Q: How does a small protein grip a surface where greasy side chains lie among charges of both signs?

A: It has to cover the hydrophobic parts while leaving charged groups with a partner or access to water. Here that surface belongs to a GNAT family acetyltransferase from Tritrichomonadida. All structures and outcomes discussed come from a structural model and are unverified by measurement.

Q: The target sequence is: MSAAKDPVSFGPVDKSTVGLLKIIHRELLPVHYTENIYELIKQGQQAKGELAFYNNDTAVGEICYRLEDVDGVKKLYIMTLGVLTTYQRMGIATKLVNHALENANDATEVYLHVHVENEKAMKFYEKLGFKKGDLIEKYYKSLENGNAYVFSRPIKVE

The starting design, a 73-residue minibinder, is: MTEYEKVAELVNDLYAHPERYSEDEAGDLWLRIARALADVDRDSPEGRFLQRAFLAVQKFLQKNFGALFGSAQ

The predicted pose of the binder on its target:
């Protein structure tokens, strides 16, 4: 297999790319993040972002995540995942999730929230081995129906 | 005018008169190019133009802003 034939590469969200992340979020997300969240992602300390680039050129997808320590249990939380519509169905979203998992350090679990009406996302994560868990009422406070399911999956630890 | 022709006109206007475009307007054009790519054969002359334009507007956005475009809430 040759890496030269894979048109998708990755790079961190940083000072030069956070603006592209915001544009992708504006297109794809039903809610808006605050500037504080983008500053954290830009700094790459408490939250991290990765962009997927097509042909080493254009930013076409993103994943934002953070590492958490909850009562001694280390978890990876996926904050956002999105791929511009034109570039969907090329496996980019799967590659983004796998890329974030490679940066999971010693986390033993990955989890996220999925809106109860987002059937496409639920099927996507189930195909990746995530399991639907608890219903969280009014998780998305800005939406009329803001209910979400927790989706989670163990991470293999050496 | 086709969507391709409208987008091409805006891209050329941006190249010629970058001072007329806010970060939000250039971002909107960037997304519009991405959507137009869904409607063309990427190997066609139109598709190749749009792919080049997509990168060019991305570079314009990166060059002409600091860390931030307008705000999310």
């Amino acid at each position: 297999m040759s890496a030269a034939k894979d048109p998708v590469s990755f790079g961190p969200v940083d000072k030069s790319t956070v603006g592209l992340l915001k544009i992708i979020h504006r297109e794809l997300l039903p809610v808006h993040y605050t500037e504080n969240i983008y500053e954290l992602i830009k700094q790459g300390q408490q939250a991290k972002g990765e962009l997927a680039f097509y042909n080493n050129d254009t930013a076409v997808g993103e994943i934002c995540y953070r590492l958490e320590d909850v009562d001694g249990v280390k978890k990876l939380y996926i904050m956002t995942l999105g791929v511009l519509t034109t570039y969907q169905r090329m496996g980019i979203a799967t590659k983004l999730v796998n890329h974030a998992l490679e940066n999971a350090n010693d986390a033993t679990e990955v989890y996220l929230h999925v809106h109860v009406e987002n059937e496409k996302a639920m099927k996507f994560y189930e195909k990746l081995g995530f399991k639907k868990g608890d219903l969280i009422e009014k998780y998305y406070k800005s939406l009329e129906n803001g209910n979400a399911y927790v989706f989670s999956r163990p991470i293999k630890v050496e | 005018m086709t969507e391709y022709e409208k987008v091409a006109e805006l891209v050329n206007d941006l190249y010629a008169h970058p001072e007329r475009y806010s970060e939000d307007e250039a971002g909107d054009l960037w997304l519009r190019i991405a959507r137009a790519l869904a409607d063309v054969d990427r190997d066609s002359p139109e598709g190749r133009f749009l792919q080049r334009a997509f990168l060019a507007v991305q570079k314009f956005l990166q060059k002409n802003f600091g860390a931030l475009f307008g705000s999310a809430q």

Each variant is compared with the reference, the best design so far. Suppose the first swaps binder residues L55N and L68D and binds about as well as the start. True or false?

A: False; it is predicted to bind far worse. L55, in the binder's third helix, rests against target D57 and T58, and L68, in its tail loop, against target K22. With both leucines made polar, no reliable pose emerges. Neither swap can be blamed individually.

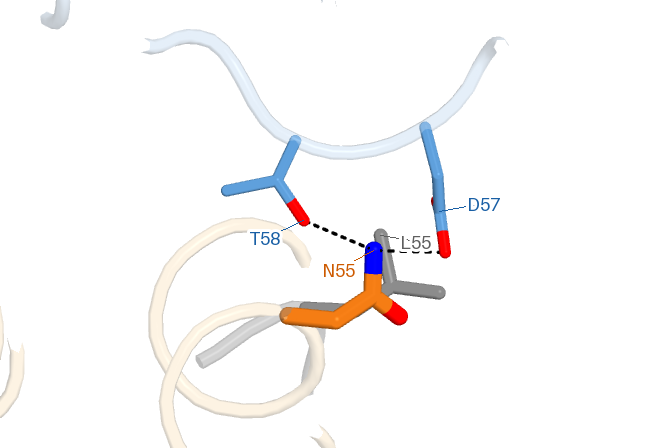
L55N near target D57 and T58, with the old side chain gray, the new one orange and target residues blue. In every panel, a dashed line is a polar contact in that particular model; the text counts only contacts that most of the models share.

Q: Tighter or looser binding after G27I?

A: Much looser, by prediction. G27, in the binder's second helix, only grazes target I23 and R26. Isoleucine adds a branched hydrophobic side chain, but the variant has no dependable placement, so contacts cannot explain the loss.

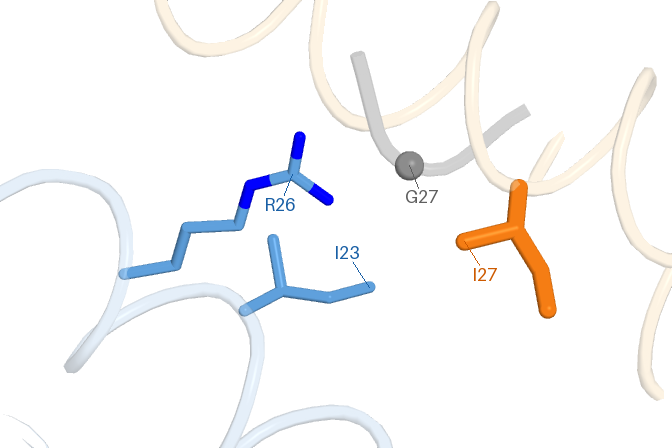
G27I beside target I23 and R26.

Q: Imagine a binder that differs from the reference by both G27I and L68D. How would its affinity compare?

A: Predicted affinity is higher, and this becomes the reference. I27 now lies against target I23 and R26. Where L68 merely leaned on target K22, D68 forms salt bridges with target K22 and K42 and touches V18, though it nears the like charge of E35. Binder D28 gives up its salt bridge to target R26.

Since G27I alone fares badly, L68D makes the difference in this background, plausibly by suiting the lysines. Whether it would help without I27 is untested.

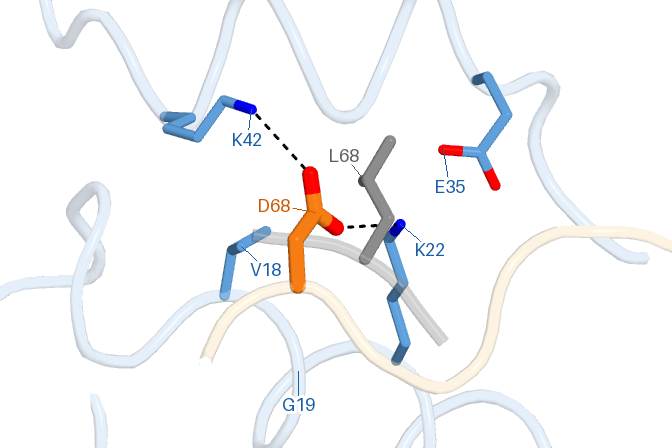
L68D among target V18, G19, K22, E35 and K42.

Q: Claim: the Q58N variant and the reference bind about equally. Does that hold?

A: No; computed binding is far worse. Q58, in the binder's third helix, touches target L20 and hydrogen-bonds to the backbone of target D57 and A59. The variant yields no trustworthy pose. Asparagine keeps the amide but is one carbon shorter, so it probably cannot reach those partners.

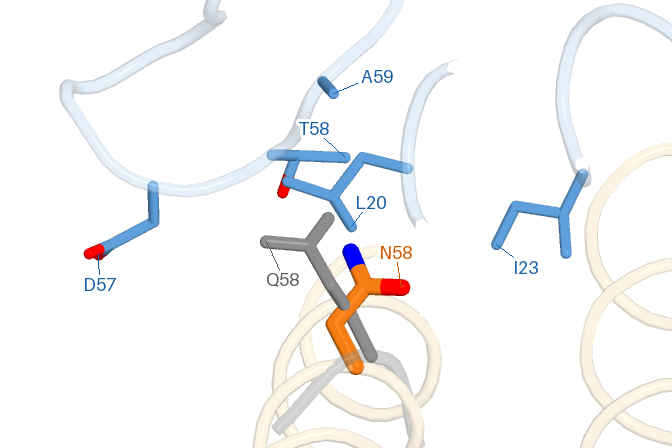
Q58N with target L20, I23, D57, T58 and A59.

Q: Does L55K tighten or loosen binding?

A: It is predicted to loosen it greatly. Binder K55 keeps leucine's contact with target D57 and adds a salt bridge, so the contacts do not account for the drop. An exposed ion pair may gain too little to repay the loss of leucine's hydrophobic shape.

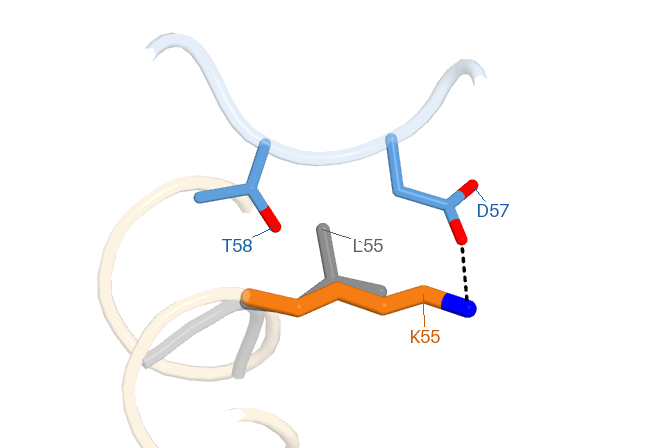
L55K next to target D57 and T58.

Q: Picture the reference with only Q51R changed. Where would its affinity fall?

A: Modelled affinity is roughly unchanged, and the reference stays. Glutamine and arginine at this third-helix position both just brush target Y54 and Y87. The extra length and charge appear to find no partner.

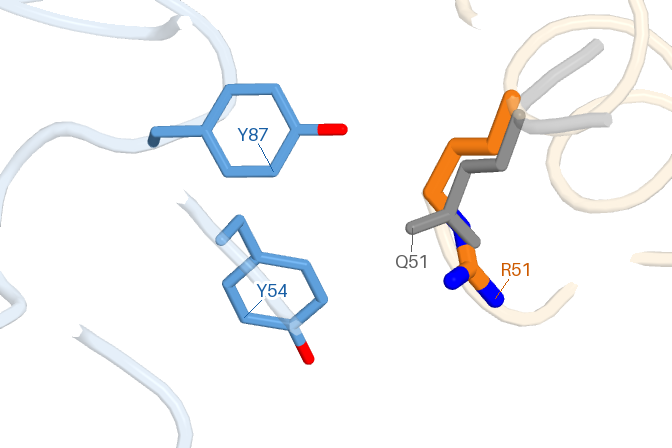
Q51R near target Y54 and Y87.

Q: True or false: a variant with L55F and L61I binds about as well as the reference?

A: False; it is expected to bind worse. Binder F55 sits against target D57 as leucine does. Further along the same helix, I61 loses the faint contact of L61 with target I23. Both swaps stay hydrophobic, so shape may be the issue, but their effects cannot be separated.

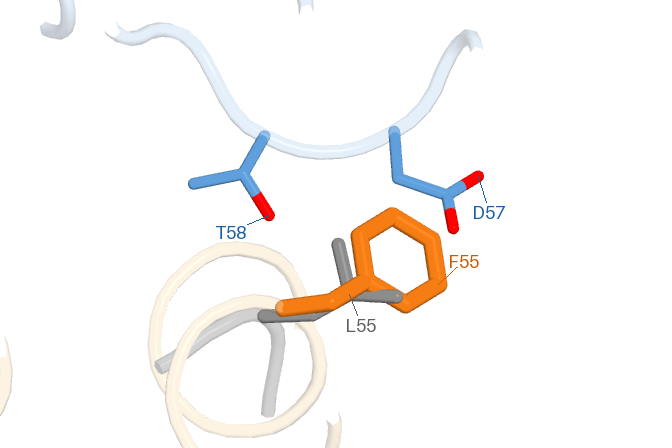
L55F alongside target D57 and T58.

Q: Is binding tighter or looser with A72R?

A: Tighter in the model, so R72 joins I27 and D68 in the reference. A72, near the end of the binder's tail, offers only a backbone hydrogen bond to target E35. Arginine lies along target R26 and H32 and hydrogen-bonds to H32, while binder S71 gains a hydrogen bond to target E35. These additions seem to outweigh the positive charge placed near target R26.

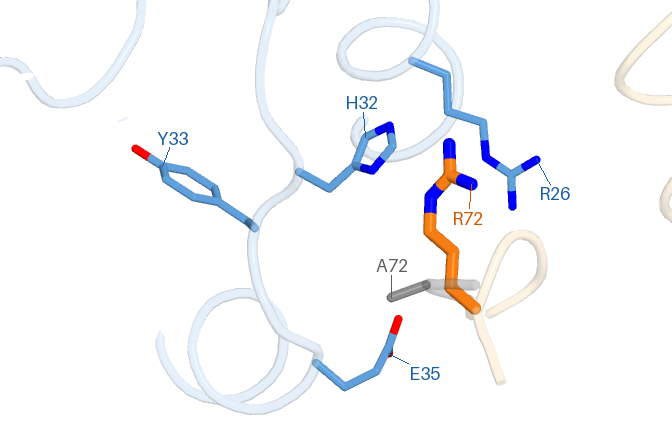
A72R with target R26, H32, Y33 and E35.

Q: How would affinity compare if A67L were the only difference from this reference?

A: It is predicted to be much lower. Either residue at this tail position touches target S16 and makes a backbone-to-backbone hydrogen bond with target G19. The unchanged contacts leave the loss unexplained, though a larger side chain may be awkward where two backbones come so close.

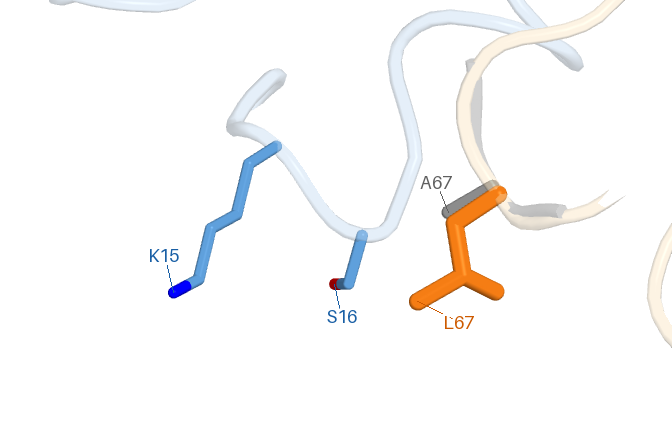
A67L near target K15 and S16.

Q: Suppose L61E leaves binding about the same. Is that true?

A: It is false; predicted binding is far worse. Binder L61 only skims target I23, yet with glutamate no convincing pose appears. A charge may be poorly tolerated beside that hydrophobic patch, or leucine may help support the binder's own fold.

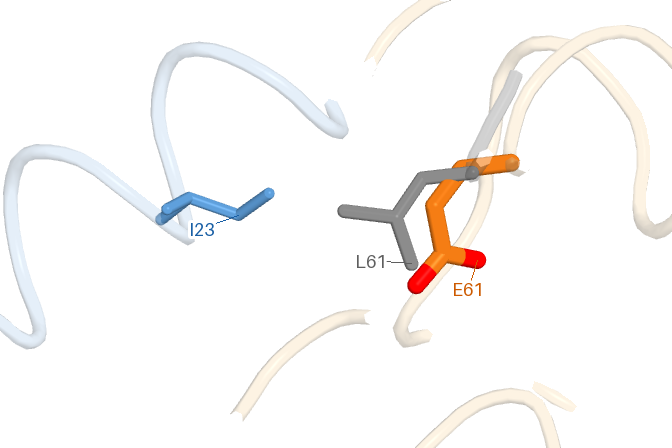
L61E beside target I23.

Q: Tighter or looser after F69Y?

A: Far looser, as computed. F69, in the binder's tail, covers target G19, L20 and I23. Tyrosine touches the same residues, but the pose shifts. Binder D28 regains its salt bridge to target R26, while binder W30 leaves target I24 and binder A38 loses a backbone hydrogen bond to target T86. The added hydroxyl probably fits poorly on this nonpolar patch.

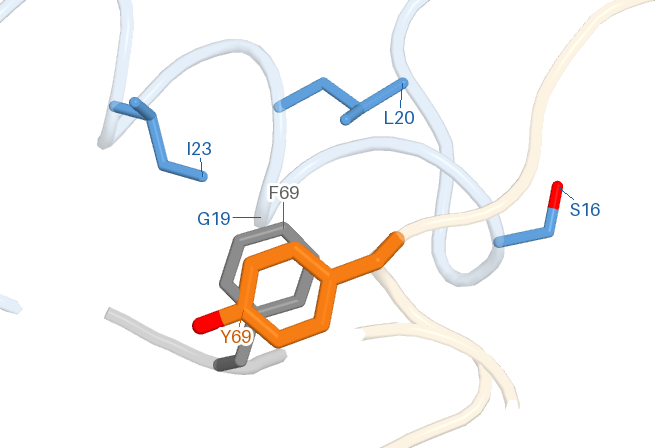
F69Y with target S16, G19, L20 and I23, the old binder laid onto the new pose.

Q: Imagine the reference carrying F54Y and F69L. What happens to affinity?

A: The prediction is a large fall. In the binder's third helix, Y54 keeps phenylalanine's contacts with target T58 and L84 and adds a hydrogen bond to the backbone of target A59. The smaller L69 still meets target G19 and I23 but misses L20, and binder W30 slips off target I24 and L84. Poorer hydrophobic coverage is a plausible cause, but either swap could be responsible.

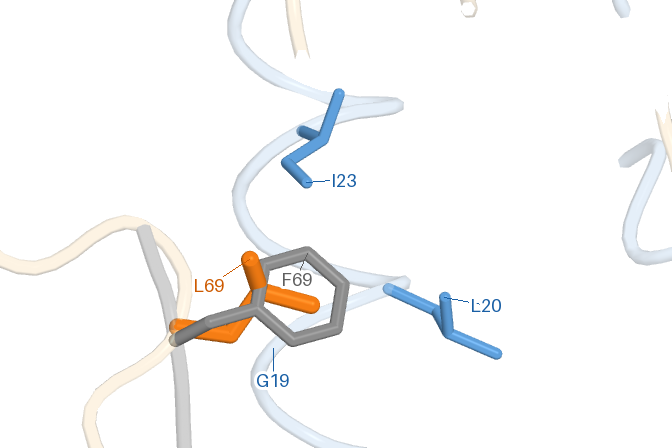
F69L against target G19, L20 and I23.

Q: Claim: the F54M variant binds about as well as the reference. True or false?

A: False; it is predicted to bind better, and M54 is carried forward. Methionine retains the contacts with target T58 and L84 and also reaches Y87. Binder L37 now touches target Y87 too. A flexible hydrophobic chain may follow this surface more closely than a rigid ring.

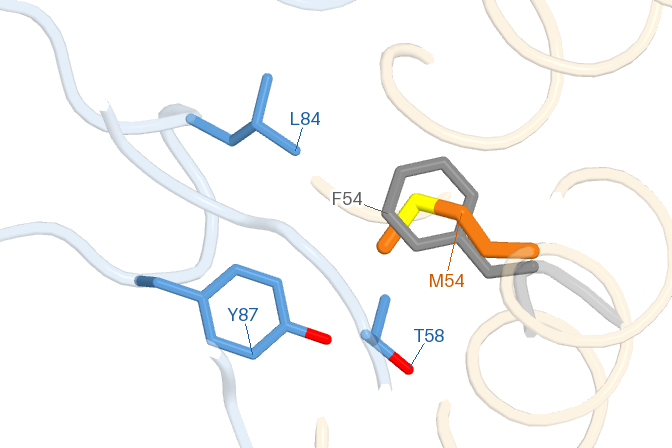
F54M among target T58, L84 and Y87.

Q: Which way does R42W move binding, tighter or looser?

A: Much looser, the model suggests. R42, in the loop between the binder's second and third helices, rests on target T86 and Y87 and hydrogen-bonds to the T86 backbone. Tryptophan touches both and adds target Y54, but loses that bond. Hydrogen bonds from binder L37 to target T86 and binder Q51 to target Y87 also disappear. Extra surface apparently cannot replace this polar network.

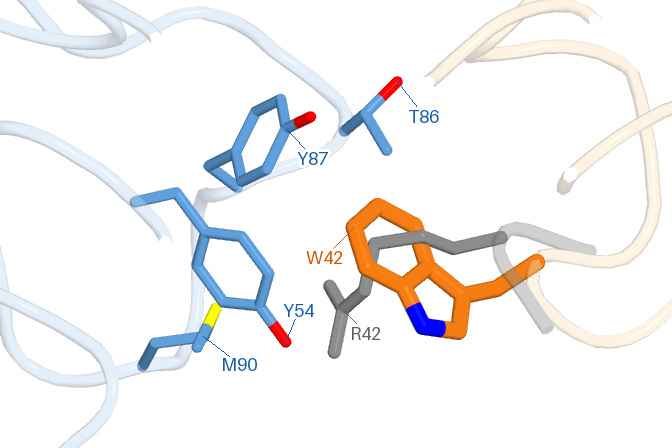
R42W with target Y54, T86, Y87 and M90.

Q: Consider a version differing only by L31D. How would its affinity compare?

A: Expected affinity is far lower. L31, in the binder's second helix, lies across target R26 and E27. Aspartate forms a salt bridge with the first but sits near the negative charge of the second. Leucine likely suits this pair because it can cover their hydrocarbon portions without repelling either.

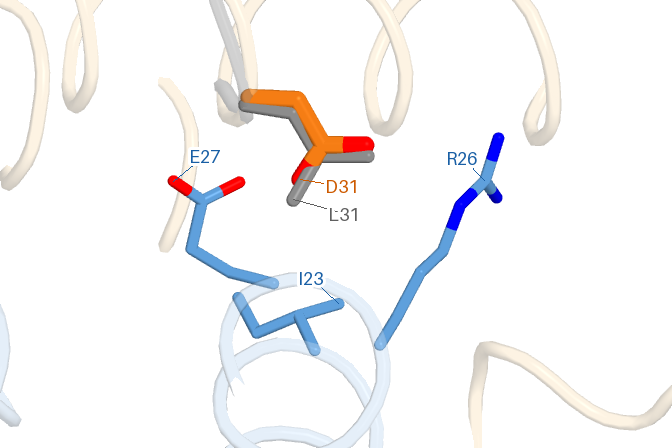
L31D near target I23, R26 and E27.

Q: Is it true that A34L with Q51D binds about as well as the reference?

A: No; it is predicted to bind far worse. A34, in the binder's second helix, hardly meets target T86, whereas leucine presses against target E27, L84, T86 and Y87. Binder D51 keeps the hydrogen bond that Q51 now makes to target Y87. Elsewhere, binder W30, L31 and L37 lose contacts with target I24, R26 and T86, respectively. Leucine may wedge the helix away, but the new charge could also contribute.

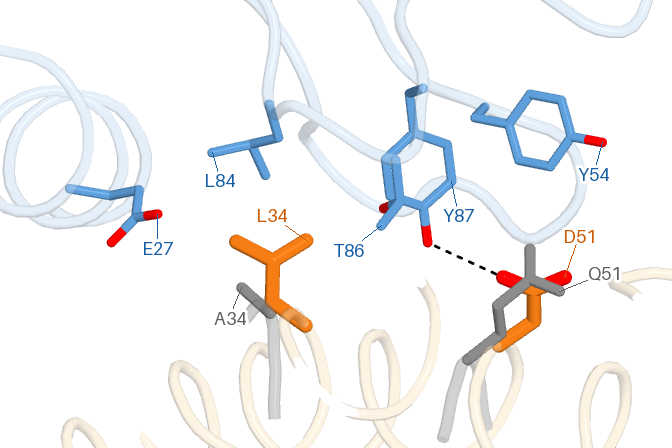
A34L and Q51D with target E27, Y54, L84, T86 and Y87.

Q: Would F69Q bind more tightly or more loosely?

A: Far more loosely, by prediction. Replacing the binder's ring over target G19, L20 and I23 with a polar amide leaves no credible pose. Together with the tyrosine and leucine variants, this suggests that the patch prefers a large, wholly nonpolar side chain.

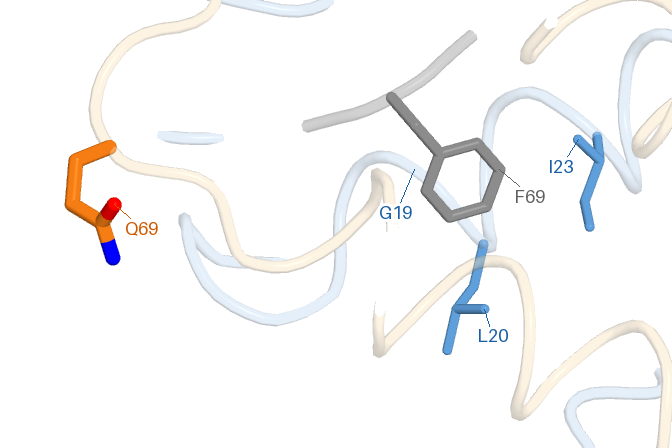
F69Q with target G19, L20 and I23, the variant laid onto the earlier design's pose.

Q: Which design is best overall?

A: The one with G27I, F54M, L68D and A72R, which is predicted to bind far better than the start and has a confidently modelled interface. Its sequence is: MTEYEKVAELVNDLYAHPERYSEDEAIDLWLRIARALADVDRDSPEGRFLQRAMLAVQKFLQKNFGADFGSRQ

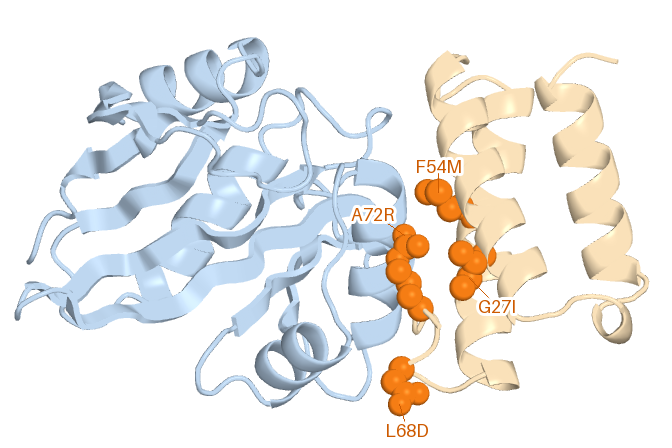
The whole final complex, with the target pale blue, the binder pale orange and side chains that differ from the start as orange spheres.

Q: What does this target want from a binder?

A: The predictions favor hydrophobic cover for target L20, I23, I24 and L84, supplied by binder F69, W30 and a flexible M54. They also favor leucine at binder positions 31, 55 and 61. Binder I27 is supported only in company with D68, whose salt bridges do not persist in the final model, where it simply touches target V18.

Polar groups fare best when they reach specific partners: binder Q58 to the backbone of target D57 and A59, binder R42 to that of target T86, and binder R72 to target H32. Binder R35 pairs with target E27 in both the starting and final designs.

The predictions argue against shortening binder Q58, making position 69 more polar, or placing aspartate at 31, lysine at 55 or glutamate at 61. They also disfavor extra bulk at binder 42, 67 and possibly 34. A new salt bridge or a broader contact is not enough to raise predicted affinity, especially when the surrounding fit suffers.